# Mutations in a minibinder against a Cyanophyceae nuclease

The target was a nuclease from Cyanophyceae.

Target sequence: MTDTALIAQLKQSIDGLWLPSETEAPWTVPTWELTTGETDELLRVLRRAADTPITEISLPALMAQIERRCRGYGEEGKAIAERHHALFDWLESVGDRWRVFRVGEVTVDVVVVGETAAGYVALQTQSVET

Starting binder: NEEKEEEKKERKIKAAKTMKKLEILATLDLDDEKVQEEFNKLIMRYIRYTDDDDAINDPKFQRFMSYHLEYRKRKREEKRKKKKKKKKKKKQ

Co-folded model of the target and the binder:
């Protein structure tokens, strides 16, 4: 898969997809790029203070969280969970070392980052947790 | 482990407060978009504060979820009907 094709597929995979929380924030492919993939770089590209709390979770842990939240949405929630499962399976098929960062508190930036043939690839959304 | 017990107690208190807010919200106009937006917010908050599936399966909570789900279903159906009507007008 070429670099352009991989990003196009990612954008298609997340089209209309959102993260359940107190809001329904869409998944996006960010305009910024990572070179190191380290947390200080992440804080800079997200324009967050250097002392902003960051929590790392696994991709399966994120999926479990999504499944739990989707249980409140009936058939729509089942479809949303299935789309996330398919997306995460596809990510693992095209890349390695997928990491999930939760940045901040209350308004939490959720960033999924991994290494692919196209270099570092990220997707982000937001979870509102009051 | 005392810190984890205190956190569990705090979440239980927050879940109970959230349920009380859902009870009050259920007495308002359930066709109001802002009421339903608040329903969704509180449903997600409750889910986040509870640790187990028994809390999600609680019949009272399930009833409040159903109010929001029925609203979402009605909105999807209204959107579909508008699209169908627009398509029919274009054919004329």
């Amino acid at each position: 898969m070429t670099d352009t094709a991989l990003i196009a597929q990612l954008k298609q995979s997340i089209d209309g997809l959102w993260l359940p929380s107190e809001t329904e924030a869409p998944w996006t492919v960010p305009t910024w790029e990572l070179t190191t993939g380290e947390t200080d770089e992440l804080l800079r590209v997200l324009r967050r203070a250097a002392d902003t709390p960051i929590t790392e979770i696994s991709l399966p842990a994120l999926m479990a969280q999504i499944e739990r939240r989707c249980r409140g949405y009936g058939e729509e929630g089942k479809a949303i969970a299935e789309r996330h499962h398919a997306l995460f399976d596809w990510l693992e098929s095209v890349g390695d070392r997928w990491r999930v960062f939760r940045v901040g508190e209350v308004t939490v930036d959720v960033v999924v980052v991994g290494e692919t043939a196209a270099g570092y690839v990220a997707l982000q959304t937001q979870s509102v947790e009051t | 482990n005392e810190e984890k017990e205190e956190e569990k107690k705090e979440r239980k208190i927050k879940a109970a407060k959230t349920m009380k807010k859902l009870e009050i919200l259920a007495t308002l106009d359930l066709d109001d978009e802002k009421v339903q937006e608040e329903f969704n917010k509180l449903i997600m908050r409750y889910i986040r504060y509870t640790d187990d599936d028994d809390a999600i399966n609680d019949p009272k909570f399930q009833r409040f979820m159903s109010y929001h789900l029925e609203y979402r279903k009605r909105k999807r159906e209204e959107k579909r009907k508008k699209k169908k009507k627009k398509k029919k007008k274009k054919k004329q």

All structures and changes in binding were computed, not measured.

1. The first candidate carried the binder mutations D53E/H68D. D53 had formed salt bridges with target R68 and R71, while H68 had no stable contact. Introducing the pair raised predicted affinity, and this candidate became the incumbent, the design on which further mutations were made. E53 kept only the R71 bridge, and D68 hydrogen-bonded to and lay against target Y73. A carboxylate accepting a bond from the tyrosine hydroxyl may have helped, but neither mutation was tested alone.

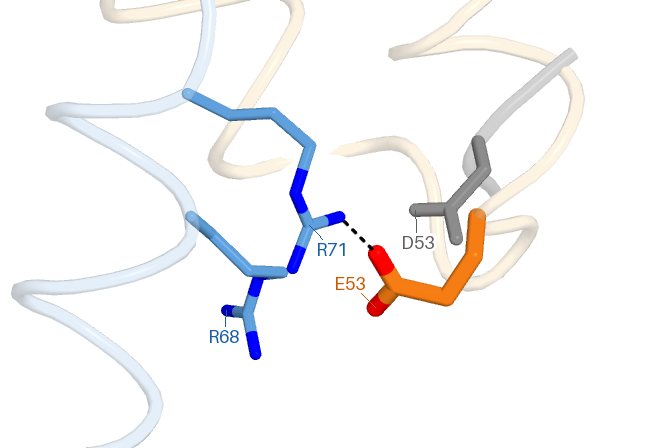
D53E beside target R68 and R71, with the old side chain gray, the new one orange and target residues blue. These views use one predicted model apiece and draw its polar contacts as dashes; some don't hold up in repeat predictions, and the text doesn't count them.

2. M65Q/R72K replaced a methionine resting on target G72 and Y73, and an arginine that bridged to target E24 and hydrogen-bonded to S21 and Y73. The variant's predicted grip was looser, and it was discarded. Q65 preserved the packing and added a bond to the target R71 backbone, but K72 retained only the E24 bridge. Lysine probably could not reproduce the branched bonding of a guanidinium group.

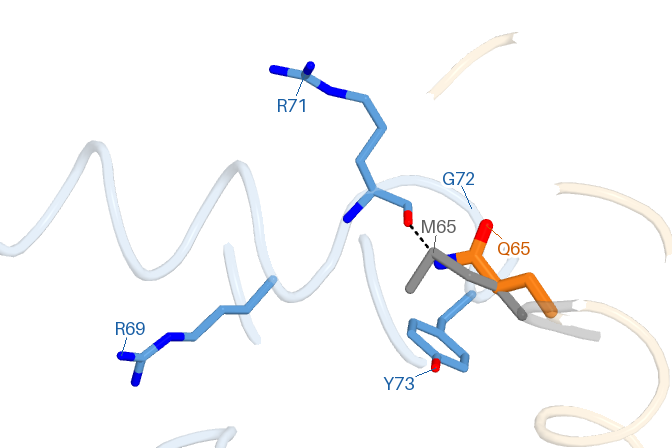
M65Q near target R69, R71, G72 and Y73.

3. T50S/K79Y changed a loop residue and a helix 4 residue, neither in steady contact with the target. For this pair, predicted binding was higher, and both were carried forward. The S50 backbone hydrogen-bonded to target R68 and R71, while Y79 lay against target W18 and P26. Better loop placement, aromatic packing on a nonpolar patch, or both could explain the gain.

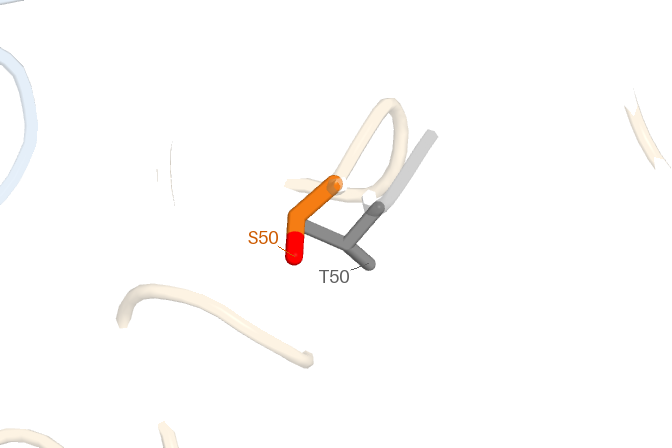
T50S, with the old binder superimposed on the new pose and no target residue near enough to draw.

4. L69F/Y79R altered helix 4, where L69 touched target Y73 and E76, and Y79 covered target W18 and P26. With the incumbent as baseline, the pair sharply lowered predicted affinity and was dropped. F69 kept the same partners, whereas R79 traded the nonpolar patch for a salt bridge with target E24. That trade was plausibly costly, although the bulkier F69 may have contributed.

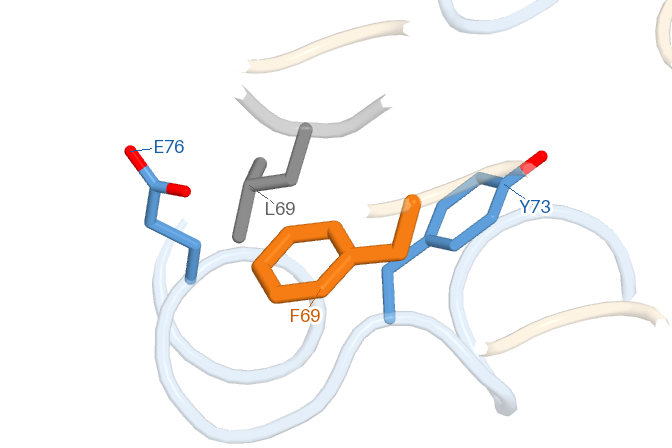
L69F beside target Y73 and E76.

5. M44L/I47W changed helix 2. M44 had contacted target S21, E22, R69 and Y73; I47 had touched target R69 and Y73 and bonded through its backbone to R71. Modelled association was strongly disfavored relative to the incumbent, which was retained. L44 kept its partners, but W47 shifted onto target R68, R71 and G72, and binder R48, S50 and D51 lost polar contacts there. The large indole may have displaced the adjoining loop.

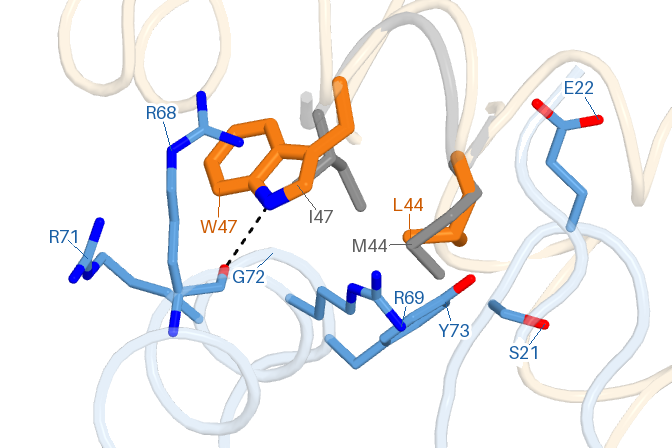
M44L/I47W among target S21, E22, R68, R69, R71, G72 and Y73.

6. K41R/M65V replaced a lysine lying against target E22 and the methionine on target G72 and Y73. The prediction: essentially no change in binding, so the incumbent stayed. R41 still touched E22, and V65 touched only Y73. A smaller nonpolar residue seemed sufficient at 65, unless the two effects cancelled.

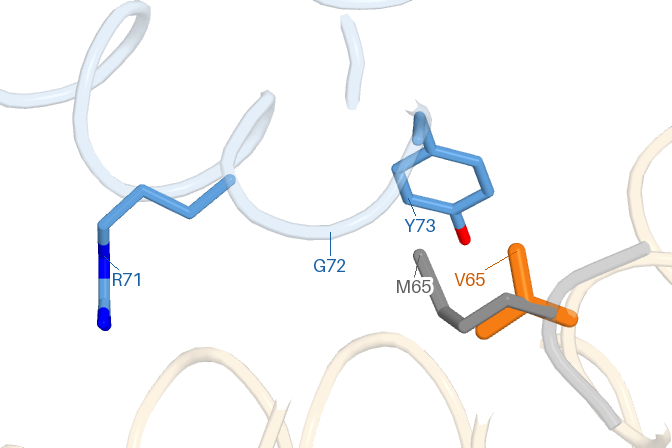
M65V near target R71, G72 and Y73.

7. M44Q/I47K put polar side chains at two positions that had both contacted target R69 and Y73. Introducing them lowered predicted affinity, and neither was kept. Q44 hydrogen-bonded to Y73 and K47 to the target backbone, but neither packed against Y73, and binder R48, S50 and D51 lost bonds to target R68. The new bonds apparently did not repay these losses, and nearby target arginines may have repelled the lysine.

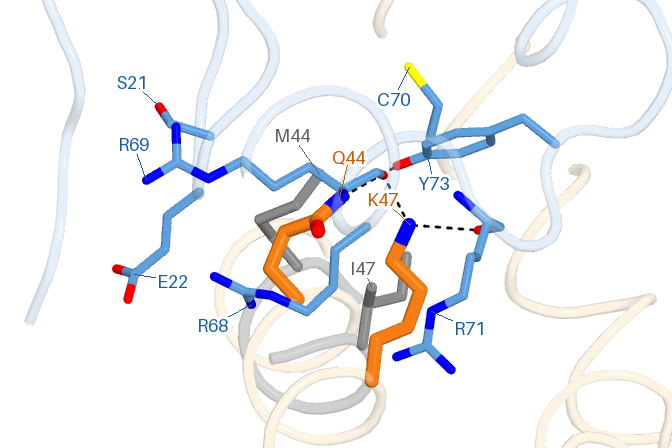
M44Q/I47K among target S21, E22, R68, R69, R71 and Y73.

8. R72E/K83I replaced the arginine linking target S21, E24 and Y73, and a lysine paired with target D15. The variant's predicted grip was far looser, and it was rejected. No reliable pose emerged, so its contacts were unknown. Repulsion between E72 and target E24, together with the removal of both basic side chains, was a likely cause.

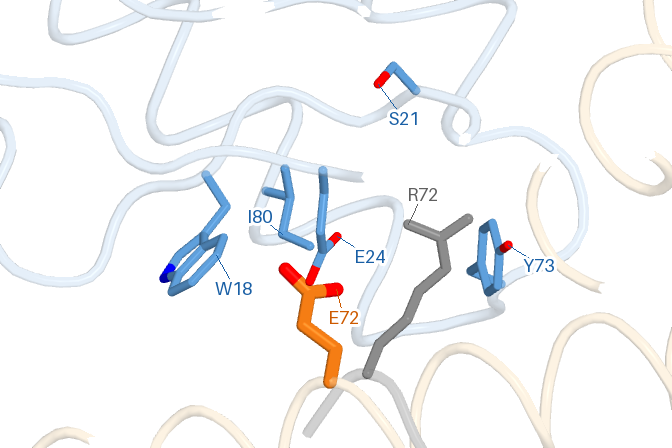
R72E superimposed on the earlier pose, near target W18, S21, E24, Y73 and I80.

9. M65S/R72M shortened the residue on target G72 and Y73 and removed the charge facing target E24. For this pair, predicted binding was much lower, leaving the incumbent in place. The binder could not be positioned with confidence. No negative charge had been added, which suggested that losing the arginine's bonds was itself costly, though S65 could also have weakened packing.

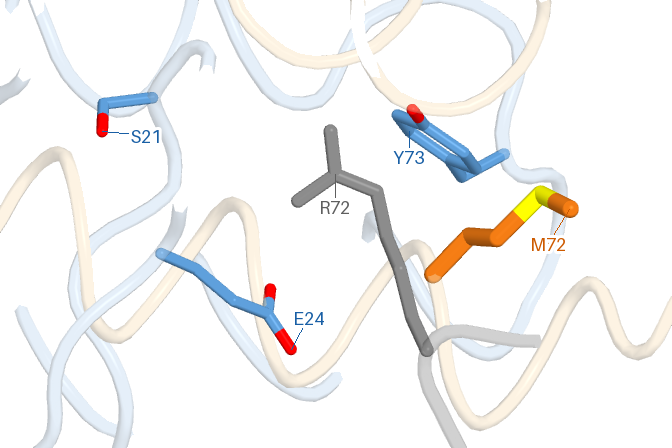
R72M superimposed on the earlier pose, near target S21, E24 and Y73.

10. I47W/R48W replaced the isoleucine on target R69 and Y73, and an arginine bonded to target E22, R68 and T130. Against the incumbent, the pair lowered predicted affinity and was set aside. W47 spread over target R68, R69, R71 and G72, and W48 over E22, R69 and E129. The added packing probably could not offset the lost salt bridges from binder R48 and E53.

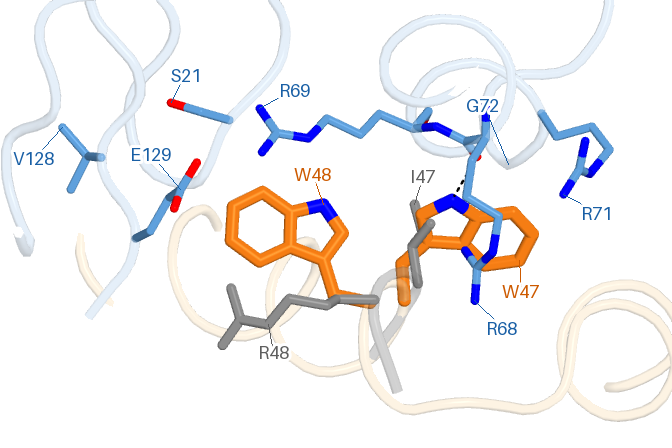
I47W/R48W near target R68, R69, R71, G72 and E129.

11. I56V/R72L trimmed a helix 3 residue touching target R71 and replaced the arginine bonded to target S21, E24 and Y73. Computed association was strongly disfavored, and the incumbent stood. There was no trustworthy pose to inspect. Leucine offers neither charge nor side-chain hydrogen bonds, so the result fitted a need for arginine at 72, without isolating it.

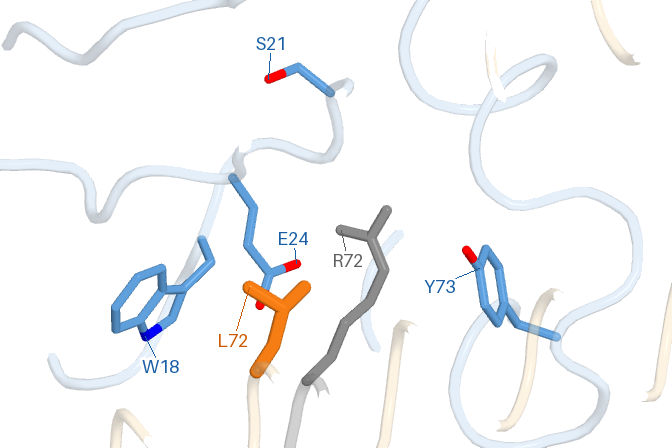
R72L superimposed on the earlier pose, near target W18, S21, E24 and Y73.

12. I47Y/R80H changed the isoleucine against target R69 and Y73, and an arginine with no lasting contact. The prediction: a much worse binder, which was not kept. Y47 bonded to the target backbone at R68 and G72 but left Y73, while H80 only grazed target G16 and W18. Binder R48, S50 and D51 again lost polar contacts, possibly because the ring crowded the loop.

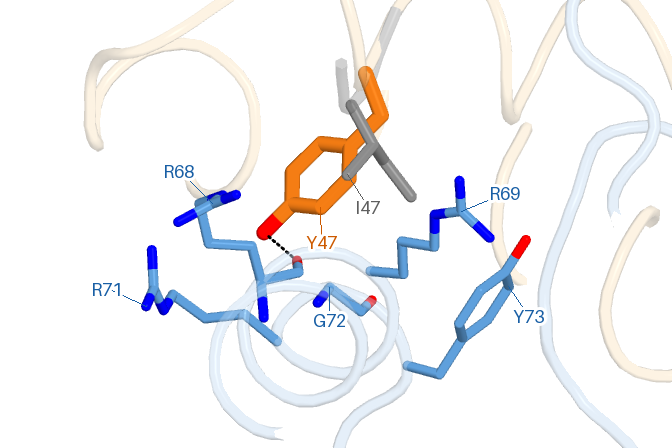
I47Y near target R68, R69, R71, G72 and Y73.

13. I47Y/M65L combined the same tyrosine with a replacement for the methionine on target G72 and Y73. Introducing them greatly lowered predicted affinity, and the incumbent remained. L65 preserved its contacts; Y47 lay on target R71 and Y73 but left R69, and binder R72 lost its hydrogen bond to Y73. The shared tyrosine was the likelier cause, although the loop's bonds survived here, so loop disruption could not be the whole explanation.

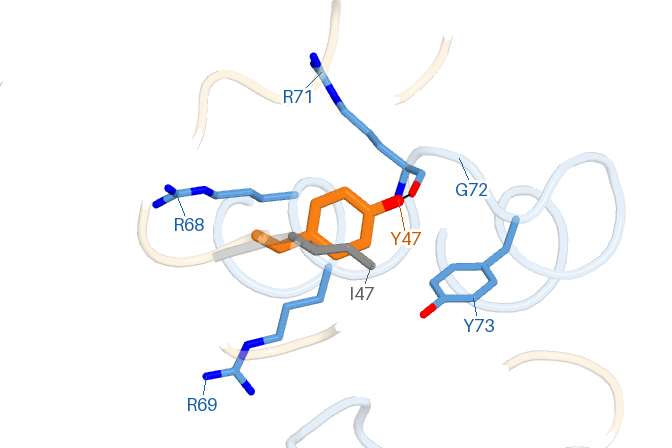
I47Y, from the I47Y/M65L candidate, beside target R68, R69, R71, G72 and Y73.

14. N40H/M65V changed a helix 2 asparagine that only brushed target E22 and T23, and the methionine on target G72 and Y73. The variant's predicted grip was tighter, and it became the incumbent. H40 bonded to the target S21 backbone and rested on E22, while V65 touched Y73. Binder M44 and R45 gained packing, although R72 lost its hydrogen bonds to S21 and Y73. Because M65V had made little difference alongside K41R, histidine's closer fit to the target loop was the more probable source of the gain.

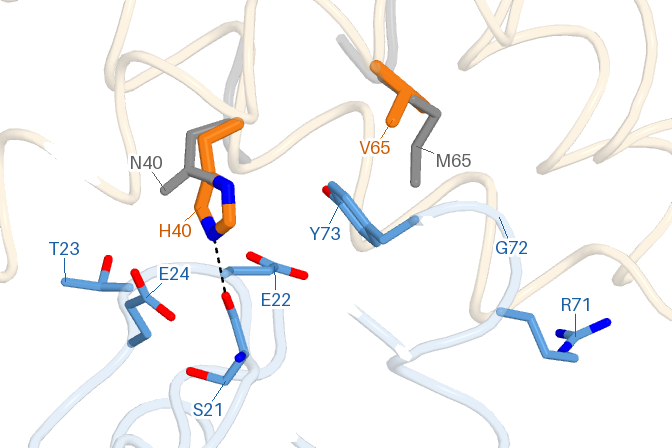
N40H/M65V near target S21, E22, T23, G72 and Y73.

15. I43V/K88G shortened an isoleucine touching target Y73 and removed a lysine side chain with no steady contact. For this pair, predicted binding held about steady, and the incumbent was retained. V43 only skimmed Y73, and G88 made no stable contact, suggesting that the extra packing at 43 mattered little.

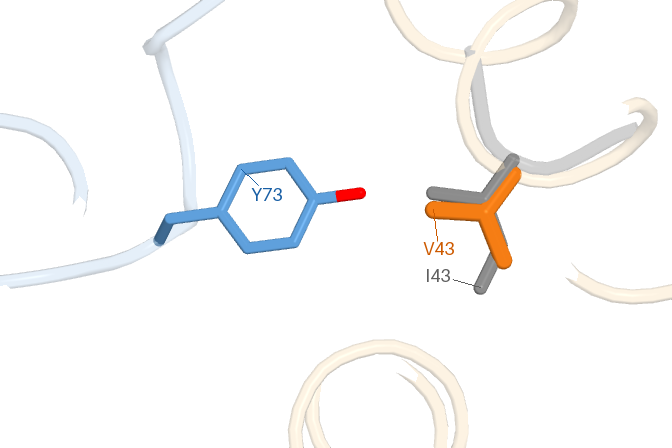
I43V beside target Y73.

16. I47Y/K83L replaced the isoleucine now contacting target R69, R71 and Y73, and the lysine bridged to target D15. Relative to the incumbent, the pair lowered predicted affinity and was discarded. Y47 lay on target R68 and R69, binder R48 and S50 lost backbone bonds, and L83 found no partner. Poor fit at 47 and the missing salt bridge may both have contributed.

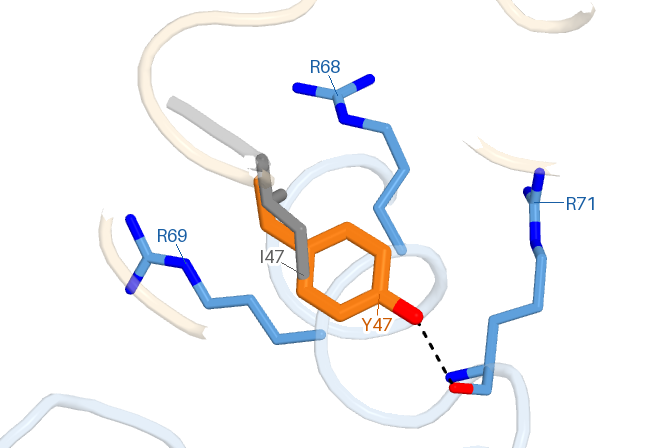
I47Y near target R68, R69 and R71, with the old binder superimposed on the new pose.

The best design overall was candidate 14, carrying N40H/T50S/D53E/M65V/H68D/K79Y. It had a confidently modelled interface and was predicted to bind far better than the starting binder.

Final binder: NEEKEEEKKERKIKAAKTMKKLEILATLDLDDEKVQEEFHKLIMRYIRYSDDEDAINDPKFQRFVSYDLEYRKRKREEYRKKKKKKKKKKKQ

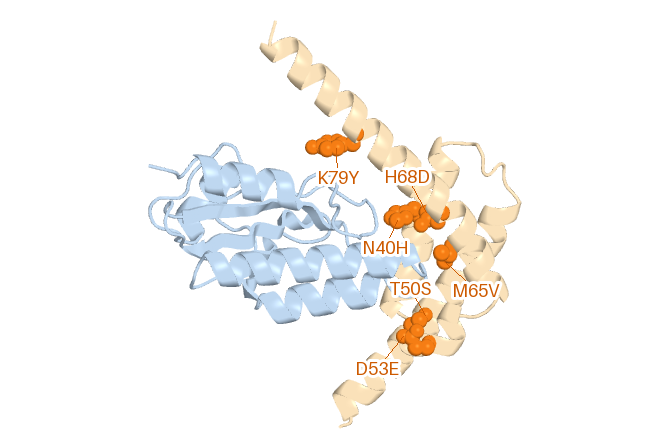
The final complex, with the target pale blue, the binder pale orange and side chains that differ from the start as orange spheres.

The predictions favored a binder whose helices 2 and 4 surrounded target Y73 with aliphatic side chains at 43, 44, 47, 65 and 69, plus a hydrogen-bond acceptor at 68. Valine appeared adequate at 43 and 65. Charges were complementary: binder R45, R48, R72, R76 and K83 met the target's acidic E22, E24, E76 and D15, while binder D51, E53 and the S50 backbone engaged target R68 and R71. Favored designs also placed histidine at 40 against target S21 and E22, and tyrosine at 79 over target W18 and P26. The predictions argued against replacing binder R72, even with lysine, and against aromatic residues or lysine at 47. Since mutations always came in pairs, these preferences were inferences, best supported at 47 and 72, where every replacement accompanied weaker predicted binding.